Q: What surface of the target does this binder cover?

A: The target is invasion associated locus B protein from Alphaproteobacteria. A 75-residue minibinder lays its first and third helices across a surface made mostly of strands, where hydrophobic patches lie among polar and acidic side chains. All structures and binding outcomes described here are computed, not measured.

Q: Here is the target sequence: MHVNGHALRRLASCIGLGLYHSTALAQVAELQPTEEVFSDWRVLCQSAAQSTVCQMVQSVAVREDGPPVFLLSVSTDEDTGQSYAVMTVPVGVYLAPGIELNVDKRRPFKVLYEVCDQLGCHAGFRMDGDVLSAFRKGLEVRVRVWTARDKAVDFPVSLYGFTAAYERLS

And the starting binder: SEKLAKKFAKHGHGQLVQRVKAHQAKVAEAGGESDEDKATRESLIAEMETMLPILEKHGMKKYYQVALQHLKALQ

In silico complex, binder last:
């Protein structure tokens, strides 16, 4: 009657290595966020376990490799299906007029600031109805930010890729 | 106001997670943390710890899970 303890130790070693490698690969996959580029828009999705959250972003910087001076994000409330846009500008802007948006040759509209924090001053609006239609059909949004009571800066935000990014968002 | 709190929290969450991703990519490319990188990591940890109770308060379960996982990866 022969008990082969040598074979049992070899089997245990192989099983242990296999389980370790599988566990490590699963953890790496859960920590890898995705970024998809749709022309001038990016969709950023982050996953944790079985939860995934996504938003689409567009930013403007003075230098291509510098920090942004304007950030626009769009996300969807999964409970209601309502999309919202949020804009961020640096602290120190003149707040009272808000931010003015003008899609192509359409009528401009203003968005009031709601809160400032260490990231900047933030203004948000619903991305639905005529505004969403304008963003999906448009080529460019002219953004106007006041720096003083009688001084503003204008800069373009491309809508190239907006519809594709927005559809990927849902 | 609840809808307003959620949309700004989602915006801030997205930006904070992107900063964490950029930090970890920089450290991985460099093969370790500089003193500046360690200070950045500590700042990101503090911001994540501030955000988590806000996400929990507003019932943002998926955002909370993502933020918690990135916080754990920083520590």
């Amino acid at each position: 009657m022969h008990v082969n303890g040598h074979a049992l130790r070899r089997l245990a070693s192989c099983i242990g290595l296999g389980l370790y490698h599988s566990t490590a690969l699963a953890q790496v996959a859960e920590l890898q966020p995705t970024e998809e580029v749709f022309s001038d828009w990016r969709v950023l999705c982050q996953s944790a376990a079985q939860s995934t959250v996504c938003q689409m972003v567009q930013s403007v910087a003075v230098r291509e490799d510098g920090p942004p001076v304007f950030l626009l994000s769009v996300s969807t409330d999964e409970d209601t299906g309502q999309s919202y846009a949020v804009m961020t500008v640096p602290v120190g802007v003149y707040l009272a007029p808000g931010i003015e948006l003008n899609v192509d040759k359409r009528r401009p509209f203003k968005v009031l600031y709601e809160v400032c924090d260490q990231l900047g001053c933030h203004a948000g609006f619903r991305m639905d109805g005529d505004v969403l239609s304008a963003f999906r059909k448009g080529l460019e949004v002219r953004v106007r930010v006041w720096t003083a009571r009688d001084k503003a800066v204008d800069f373009p935000v491309s809508l190239y890729g907006f519809t594709a990014a927005y559809e990927r968002l849902s | 106001s609840e809808k307003l709190a959620k949309k700004f929290a989602k915006h801030g969450h997205g930006q904070l997670v992107q900063r964490v991703k950029a930090h970890q990519a920089k450290v991985a490319e460099a093969g370790g943390e500089s003193d500046e990188d360690k200070a950045t990591r500590e700042s990101l940890i503090a911001e994540m710890e501030t955000m988590l109770p806000i996400l929990e308060k507003h019932g943002m379960k998926k955002y909370y899970q993502v933020a918690l996982q990135h916080l754990k990866a920083l520590q």

The first trial changes helix 1, where Lys10 has a backbone hydrogen bond to target Gln55 and Gln18 rests on target Leu44. Does K10R with Q18R improve predicted affinity?

A: Yes, predicted affinity improves greatly, and this becomes the working design. Arg10 keeps the backbone bond, hydrogen-bonds to target Ser75 and lies against target Asp77. Arg18 adds a bond to target Gln55, and binder Lys6 pairs with Asp77. Arginine's reach and multiple donors probably suit this polar area, though neither mutation can be credited alone.

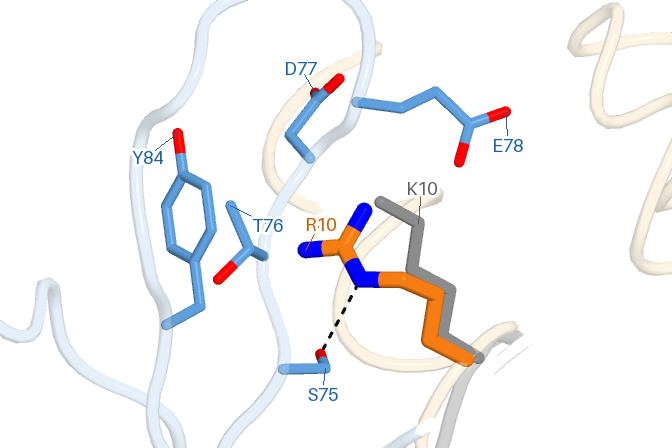
K10R, with the old side chain gray, the new one orange, and target residues including Ser75 and Asp77 blue. Each close-up shows one of several predicted models, with close polar atoms joined by dashes; only those that persist from model to model count as bonds in the text.

Q: Binder His11 hydrogen-bonds to target Ser73 and Thr88 and touches Leu71 and Val86; binder Glu29 has no stable contact. Can I order H11F with E29D without expecting to lose binding?

A: No, predicted binding drops sharply. No reliable bound arrangement emerges, so contacts cannot explain the drop.

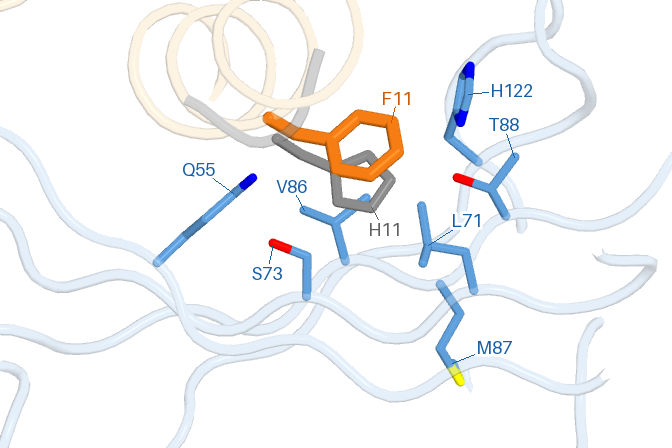
H11F near target Leu71, Ser73, Val86 and Thr88.

Q: If we pair H11F with R18E, replacing the arginine that touches target Leu44 and Gln55, do we lose predicted affinity?

A: Yes, predicted affinity falls. Phe11 fits against target Leu71, Ser73, Val86 and His122 without histidine's hydrogen bonds, and binder positions 10 and 18 both lose their bonds to target Gln55. Those polar losses may be the cost.

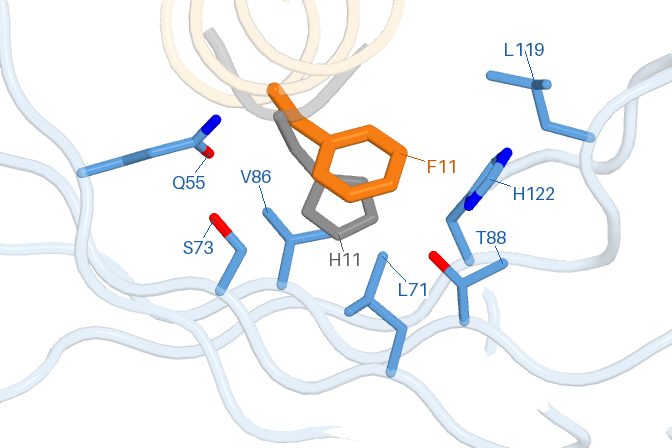
H11F among target Leu71, Ser73, Val86 and His122.

Q: Binder Arg19 only grazes target Leu119. Does H11N with R19Q retain less computed affinity than the working design?

A: No, computed affinity is about the same, and the working design stays. Asn11 still bonds to target Ser73 and Thr88, suggesting that an amide can fill histidine's polar role.

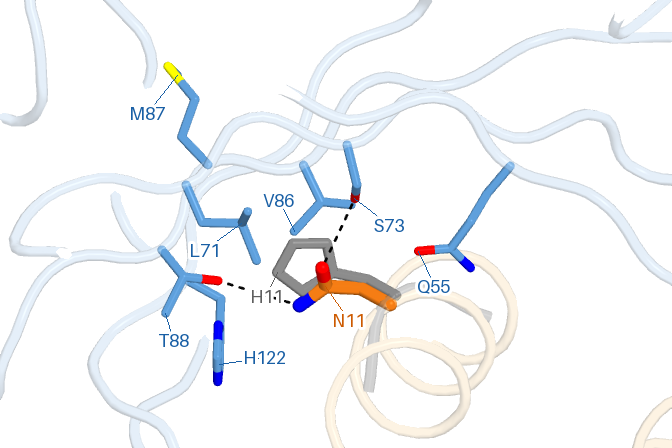
H11N beside target Ser73, Val86 and Thr88.

Q: In helix 1, Gly14 brushes target Gln55 and Gln15 leans on target Leu71. Would G14Y with Q15K be expected to raise or lower binding?

A: Lower it, most likely by a lot. The binder cannot be placed with confidence. Tyrosine may lack room where glycine sits, but the lysine could also contribute.

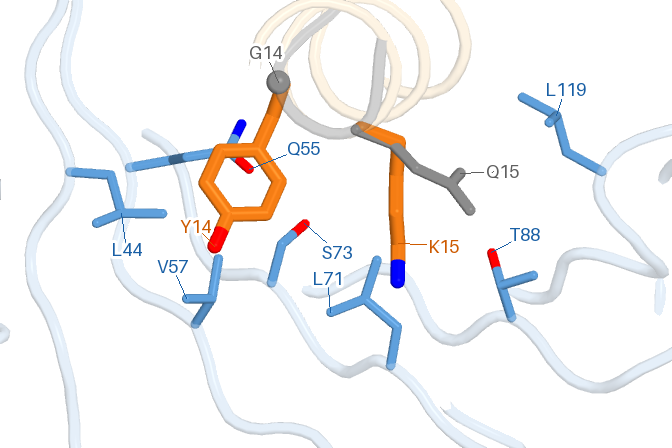
G14Y and Q15K laid onto the earlier design's pose, near target Gln55 and Leu71.

Q: Is H11F with G14S, at the positions facing target Ser73 and Gln55, expected to enhance or reduce affinity?

A: It is expected to reduce it greatly. There is no dependable structure to read, though lost hydrogen bonds and crowding at binder position 14 are both plausible.

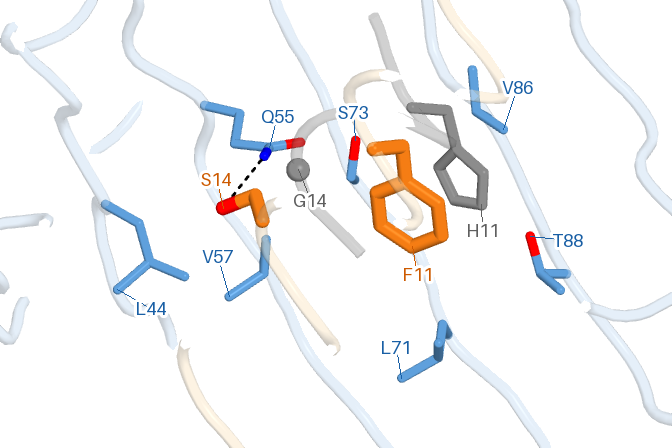
H11F and G14S near target Gln55, Ser73 and Thr88.

Q: Binder Phe8 nestles among target Val86, Glu114, Val115, His122 and Ala123, a helical turn from binder His11. Does F8W with H11S improve predicted affinity?

A: No, predicted affinity drops steeply. Trp8 contacts target Val115, Asp117 and His122, leaving Val86, while Ser11 bonds to target Ser73 but not Thr88. One may be too large and the other too short.

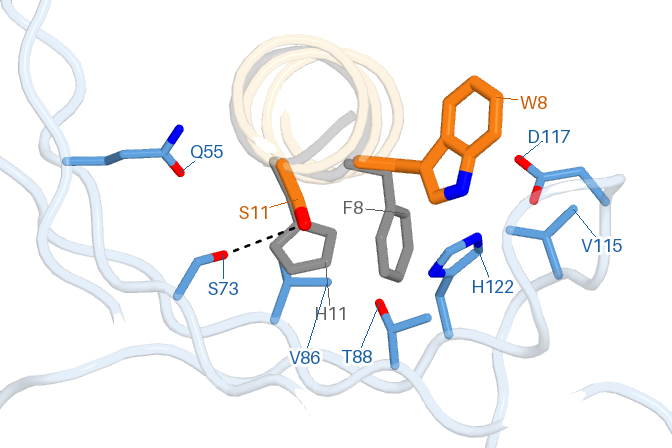
F8W and H11S with target Ser73, Val115, Asp117 and His122.

Q: Binder Val17 touches target Gln46. In helix 3, Gln69 touches target Ala48 and bonds to the backbone of Ser47. Can I order V17S with Q69Y without expecting a loss?

A: Yes, binding is predicted to improve, and both mutations join the working design. Ser17 and Tyr69 keep those packing partners, although the backbone bond disappears. The ring may cover target Ala48 better, but the contacts offer no clear explanation.

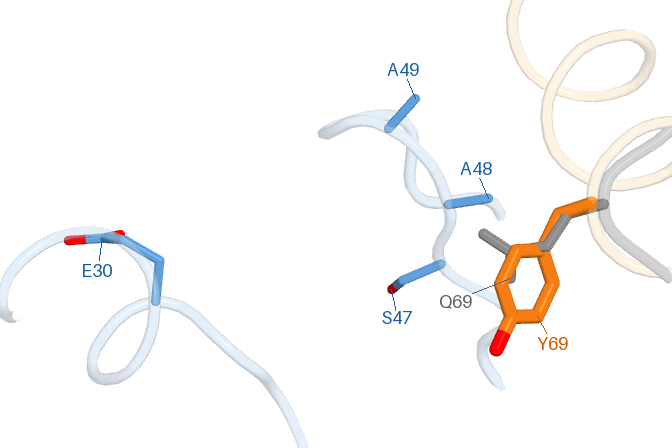
Q69Y beside target Ser47 and Ala48.

Q: Binder Leu4 hardly reaches target Glu114, and binder Arg18 contacts target Leu44 and Gln55. If we make L4R and R18Q, do we lose modelled affinity?

A: No, we gain modelled affinity, and both carry forward. Arg4 forms a salt bridge with target Glu114, a plausible source of the gain. Gln18 stays on target Leu44 and bonds to Gln46 instead of Gln55, so arginine appears dispensable there.

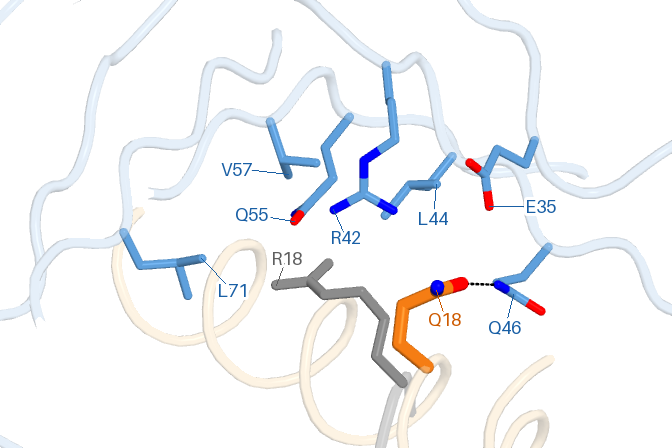
R18Q with target Leu44, Gln46 and Gln55.

Q: Binder Lys7 lies across target Tyr84, Val86 and Gly124 and pairs with Glu114; binder His70 skims target Gln46. Does K7N with H70L retain less predicted affinity than the working design?

A: Yes, it is predicted to retain far less. The binder shifts, Asn7 moves to target Val115 and His122, and binder Lys6 loses its salt bridges to target Asp77 and Asp79. Leu70 remains peripheral. Asparagine may be too short and polar to replace lysine's packing.

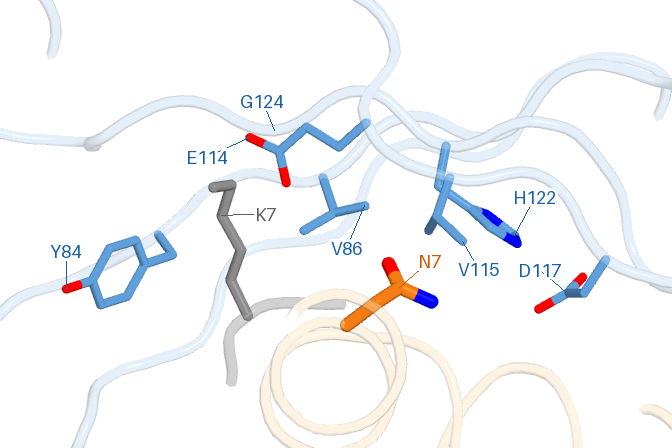
K7N near target Tyr84, Val86, Val115 and His122.

Q: Binder Gln15 rests on target Leu71, while Lys62 in helix 3 touches target Ser51 and pairs with Glu78. Would Q15D with K62N be expected to raise or lower binding?

A: The prediction is much lower, with no trustworthy placement. Removing a salt bridge and putting a charge beside leucine could each hurt.

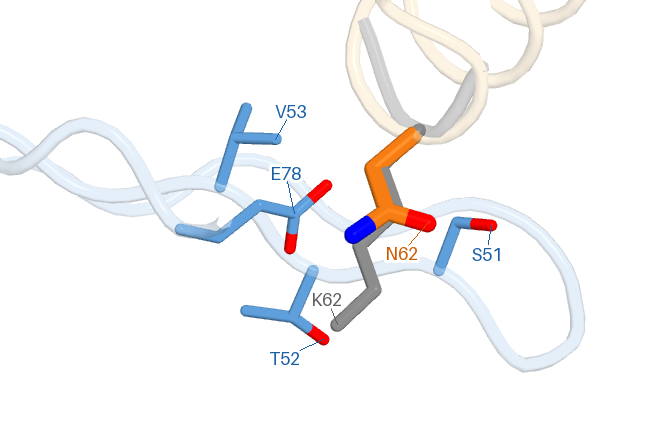
K62N laid onto the earlier design's pose, near target Ser51 and Glu78.

Q: Binder Gly14 sits near target Gln55, and binder Gln65 against target Ser51. Is G14D with Q65M expected to enhance or reduce affinity?

A: It is expected to reduce it strongly, and the complex is uncertain. Every replacement of Gly14 shares this result, which suggests a tight space, although each comes with another mutation.

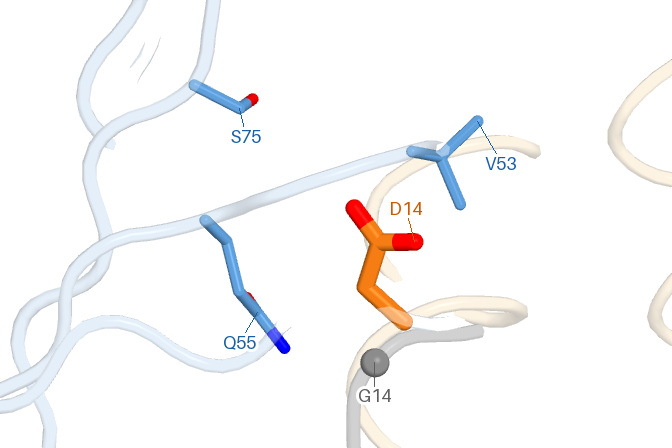
G14D near target Val53, Gln55 and Ser75.

Q: Binder Lys3 scarcely meets target Tyr84, and binder His11 still bonds to target Ser73 and Thr88. Does K3E with H11F improve predicted affinity?

A: No, predicted affinity is about steady, and neither is kept. Glu3 packs against and hydrogen-bonds to target Tyr84 and pairs with Arg126. That may offset the bonds Phe11 cannot make, or the ring's packing may suffice here.

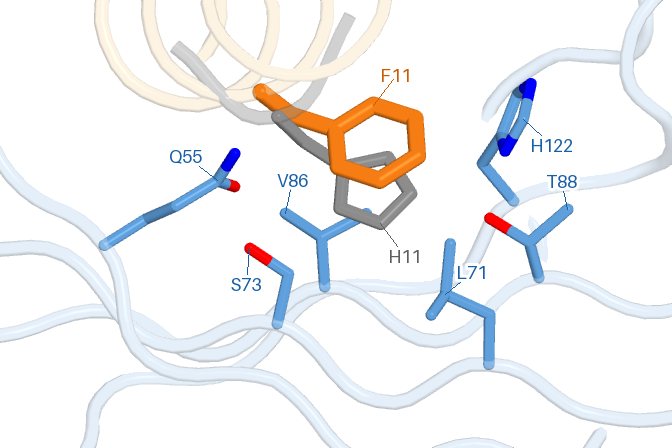
H11F among target Leu71, Ser73, Val86 and His122.

Q: Binder Gln18 touches target Leu44 and bonds to Gln46. Can I order Q18L with H11N without expecting weaker binding?

A: No, predicted binding drops. Leu18 keeps the packing but cannot make that bond, and this time Asn11 lacks the bonds to target Ser73 and Thr88. Either loss could matter.

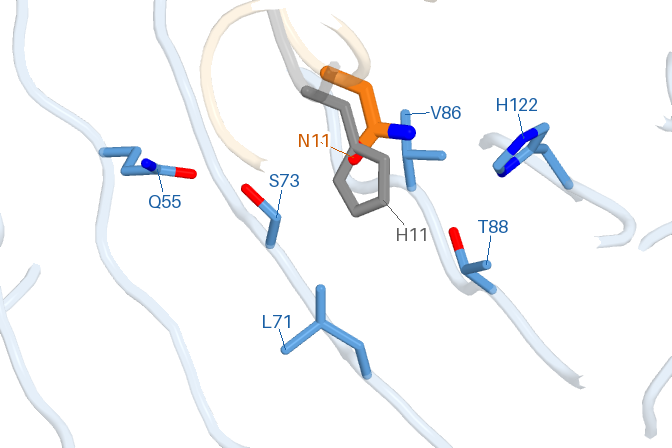
H11N near target Ser73, Val86 and Thr88.

Q: Binder Phe8 fills the patch around target Val86 and Val115, while binder His13 just brushes target Val53. If we make F8S and H13F, do we lose computed affinity?

A: Yes, computed affinity falls heavily, and no convincing complex forms. Serine probably leaves that patch unfilled, though Phe13 may share responsibility.

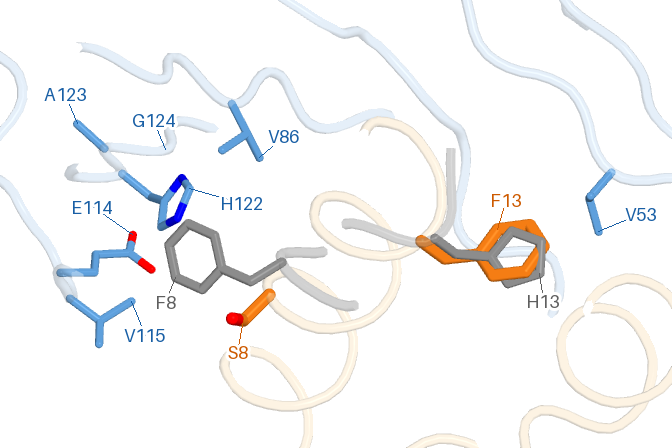
F8S and H13F with target Val53, Val86, Val115 and His122.

Q: Take that same Phe8, and binder Gln65 on target Ser51. Does F8Y with Q65K retain less predicted affinity than the working design?

A: No, it is predicted to retain about the same, so the working design stands. Tyr8 preserves the ring's packing and bonds to target Glu114 and the Gly124 backbone, while Lys65 makes only glancing contact. The ring's fit seems to matter more than the added bonds.

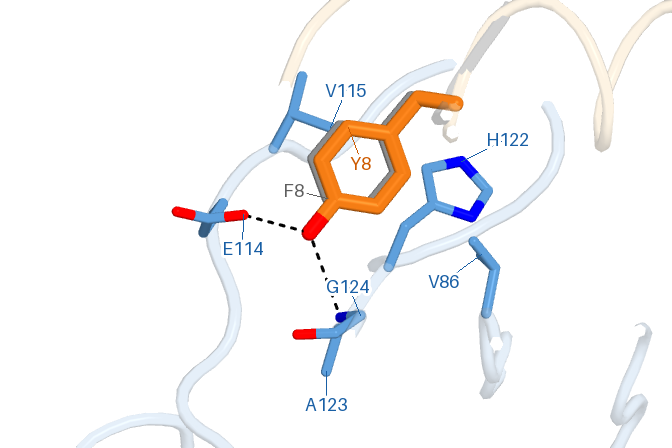
F8Y with target Val86, Glu114 and Gly124.

Q: Binder Lys7 spans target Tyr84, Val86 and Gly124 and pairs with Glu114; Glu47 in helix 2 has no lasting contact. Would K7F with E47A be expected to raise or lower binding?

A: Lower it, the predictions say. Phe7 keeps the packing without the salt bridge. Binder Arg10 also loses packing against target Ser75, and binder Gln18 its bond to target Gln46, so the rigid ring may disturb how the helix sits.

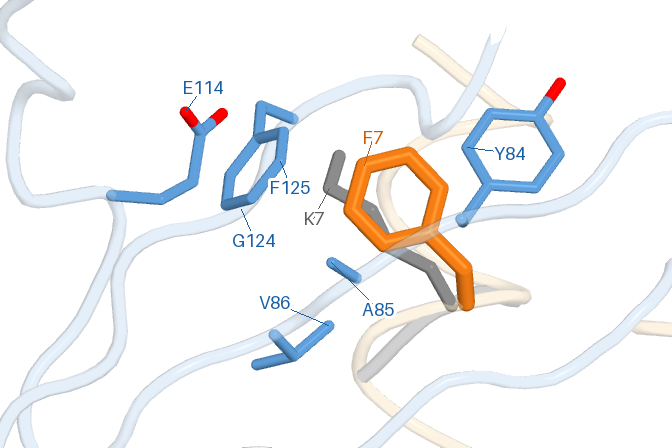
K7F against target Tyr84, Val86 and Gly124.

Q: With that same Lys7, and binder Lys3 at the edge of target Tyr84, is K3E with K7M expected to enhance or reduce affinity?

A: It is expected to enhance it, and both are kept. Glu3 again engages target Tyr84 and Arg126. Met7 covers target Tyr84, Val86 and Gly124, while binder Arg4 still pairs with target Glu114 and gains a bond to the Gly124 backbone. A flexible nonpolar chain apparently serves at position 7 without a salt bridge, though its effect is not separated from that of Glu3.

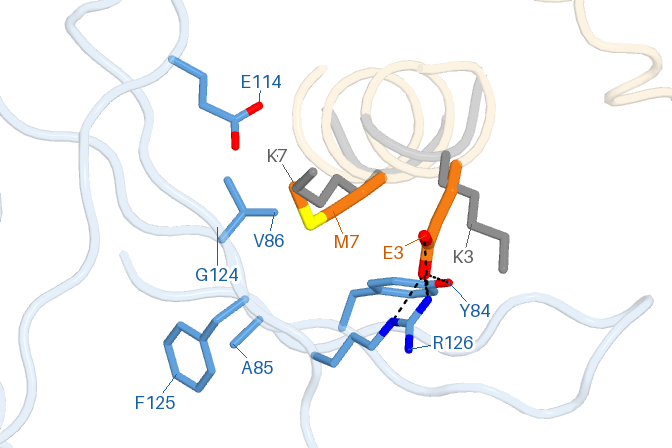
K7M and K3E with target Tyr84, Val86, Gly124 and Arg126.

Q: Which design ranks best overall?

A: That last one, which is predicted to bind far better than the start. It carries K3E, L4R, K7M, K10R, V17S and Q69Y, with position 18 back at glutamine.

Its sequence is: SEERAKMFARHGHGQLSQRVKAHQAKVAEAGGESDEDKATRESLIAEMETMLPILEKHGMKKYYQVALYHLKALQ

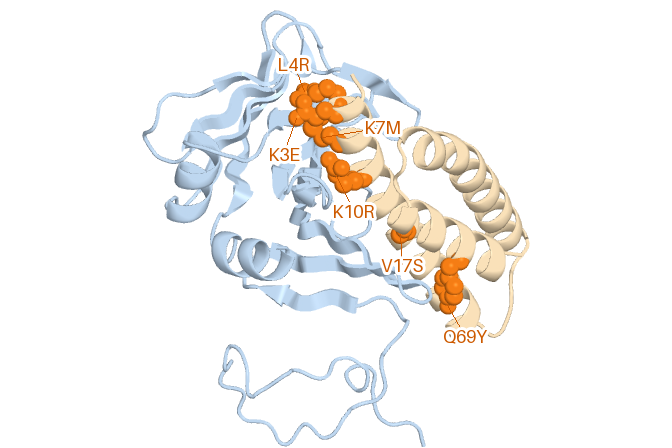
The final complex, with the target pale blue, the binder pale orange and side chains that differ from the start as orange spheres.

Q: What does this target want from a binder?

A: The predictions favor a first helix with a nonpolar center: flexible Met7 over target Tyr84 and Val86, and phenylalanine or tyrosine at binder position 8. Around it they favor complementary charges, with binder Glu3 facing target Arg126, binder Arg4 facing target Glu114, and binder Lys6 and Arg10 facing the area around target Asp77.

Farther along, they favor hydrogen bonds from binder His11 to target Ser73 and Thr88, and from binder Gln18 to target Gln46. Asparagine or phenylalanine at 11 holds level only in some combinations. The best design also has Ser17 beside target Gln46 and, in helix 3, Lys62 paired with target Glu78 and Tyr69 on target Ala48.

The predictions disfavor variants that replace binder Gly14, or that carry serine or tryptophan at 8, asparagine or phenylalanine at 7, a charge at 15, or glutamate or leucine at 18. Because the mutations come in pairs, each single-position preference remains an inference.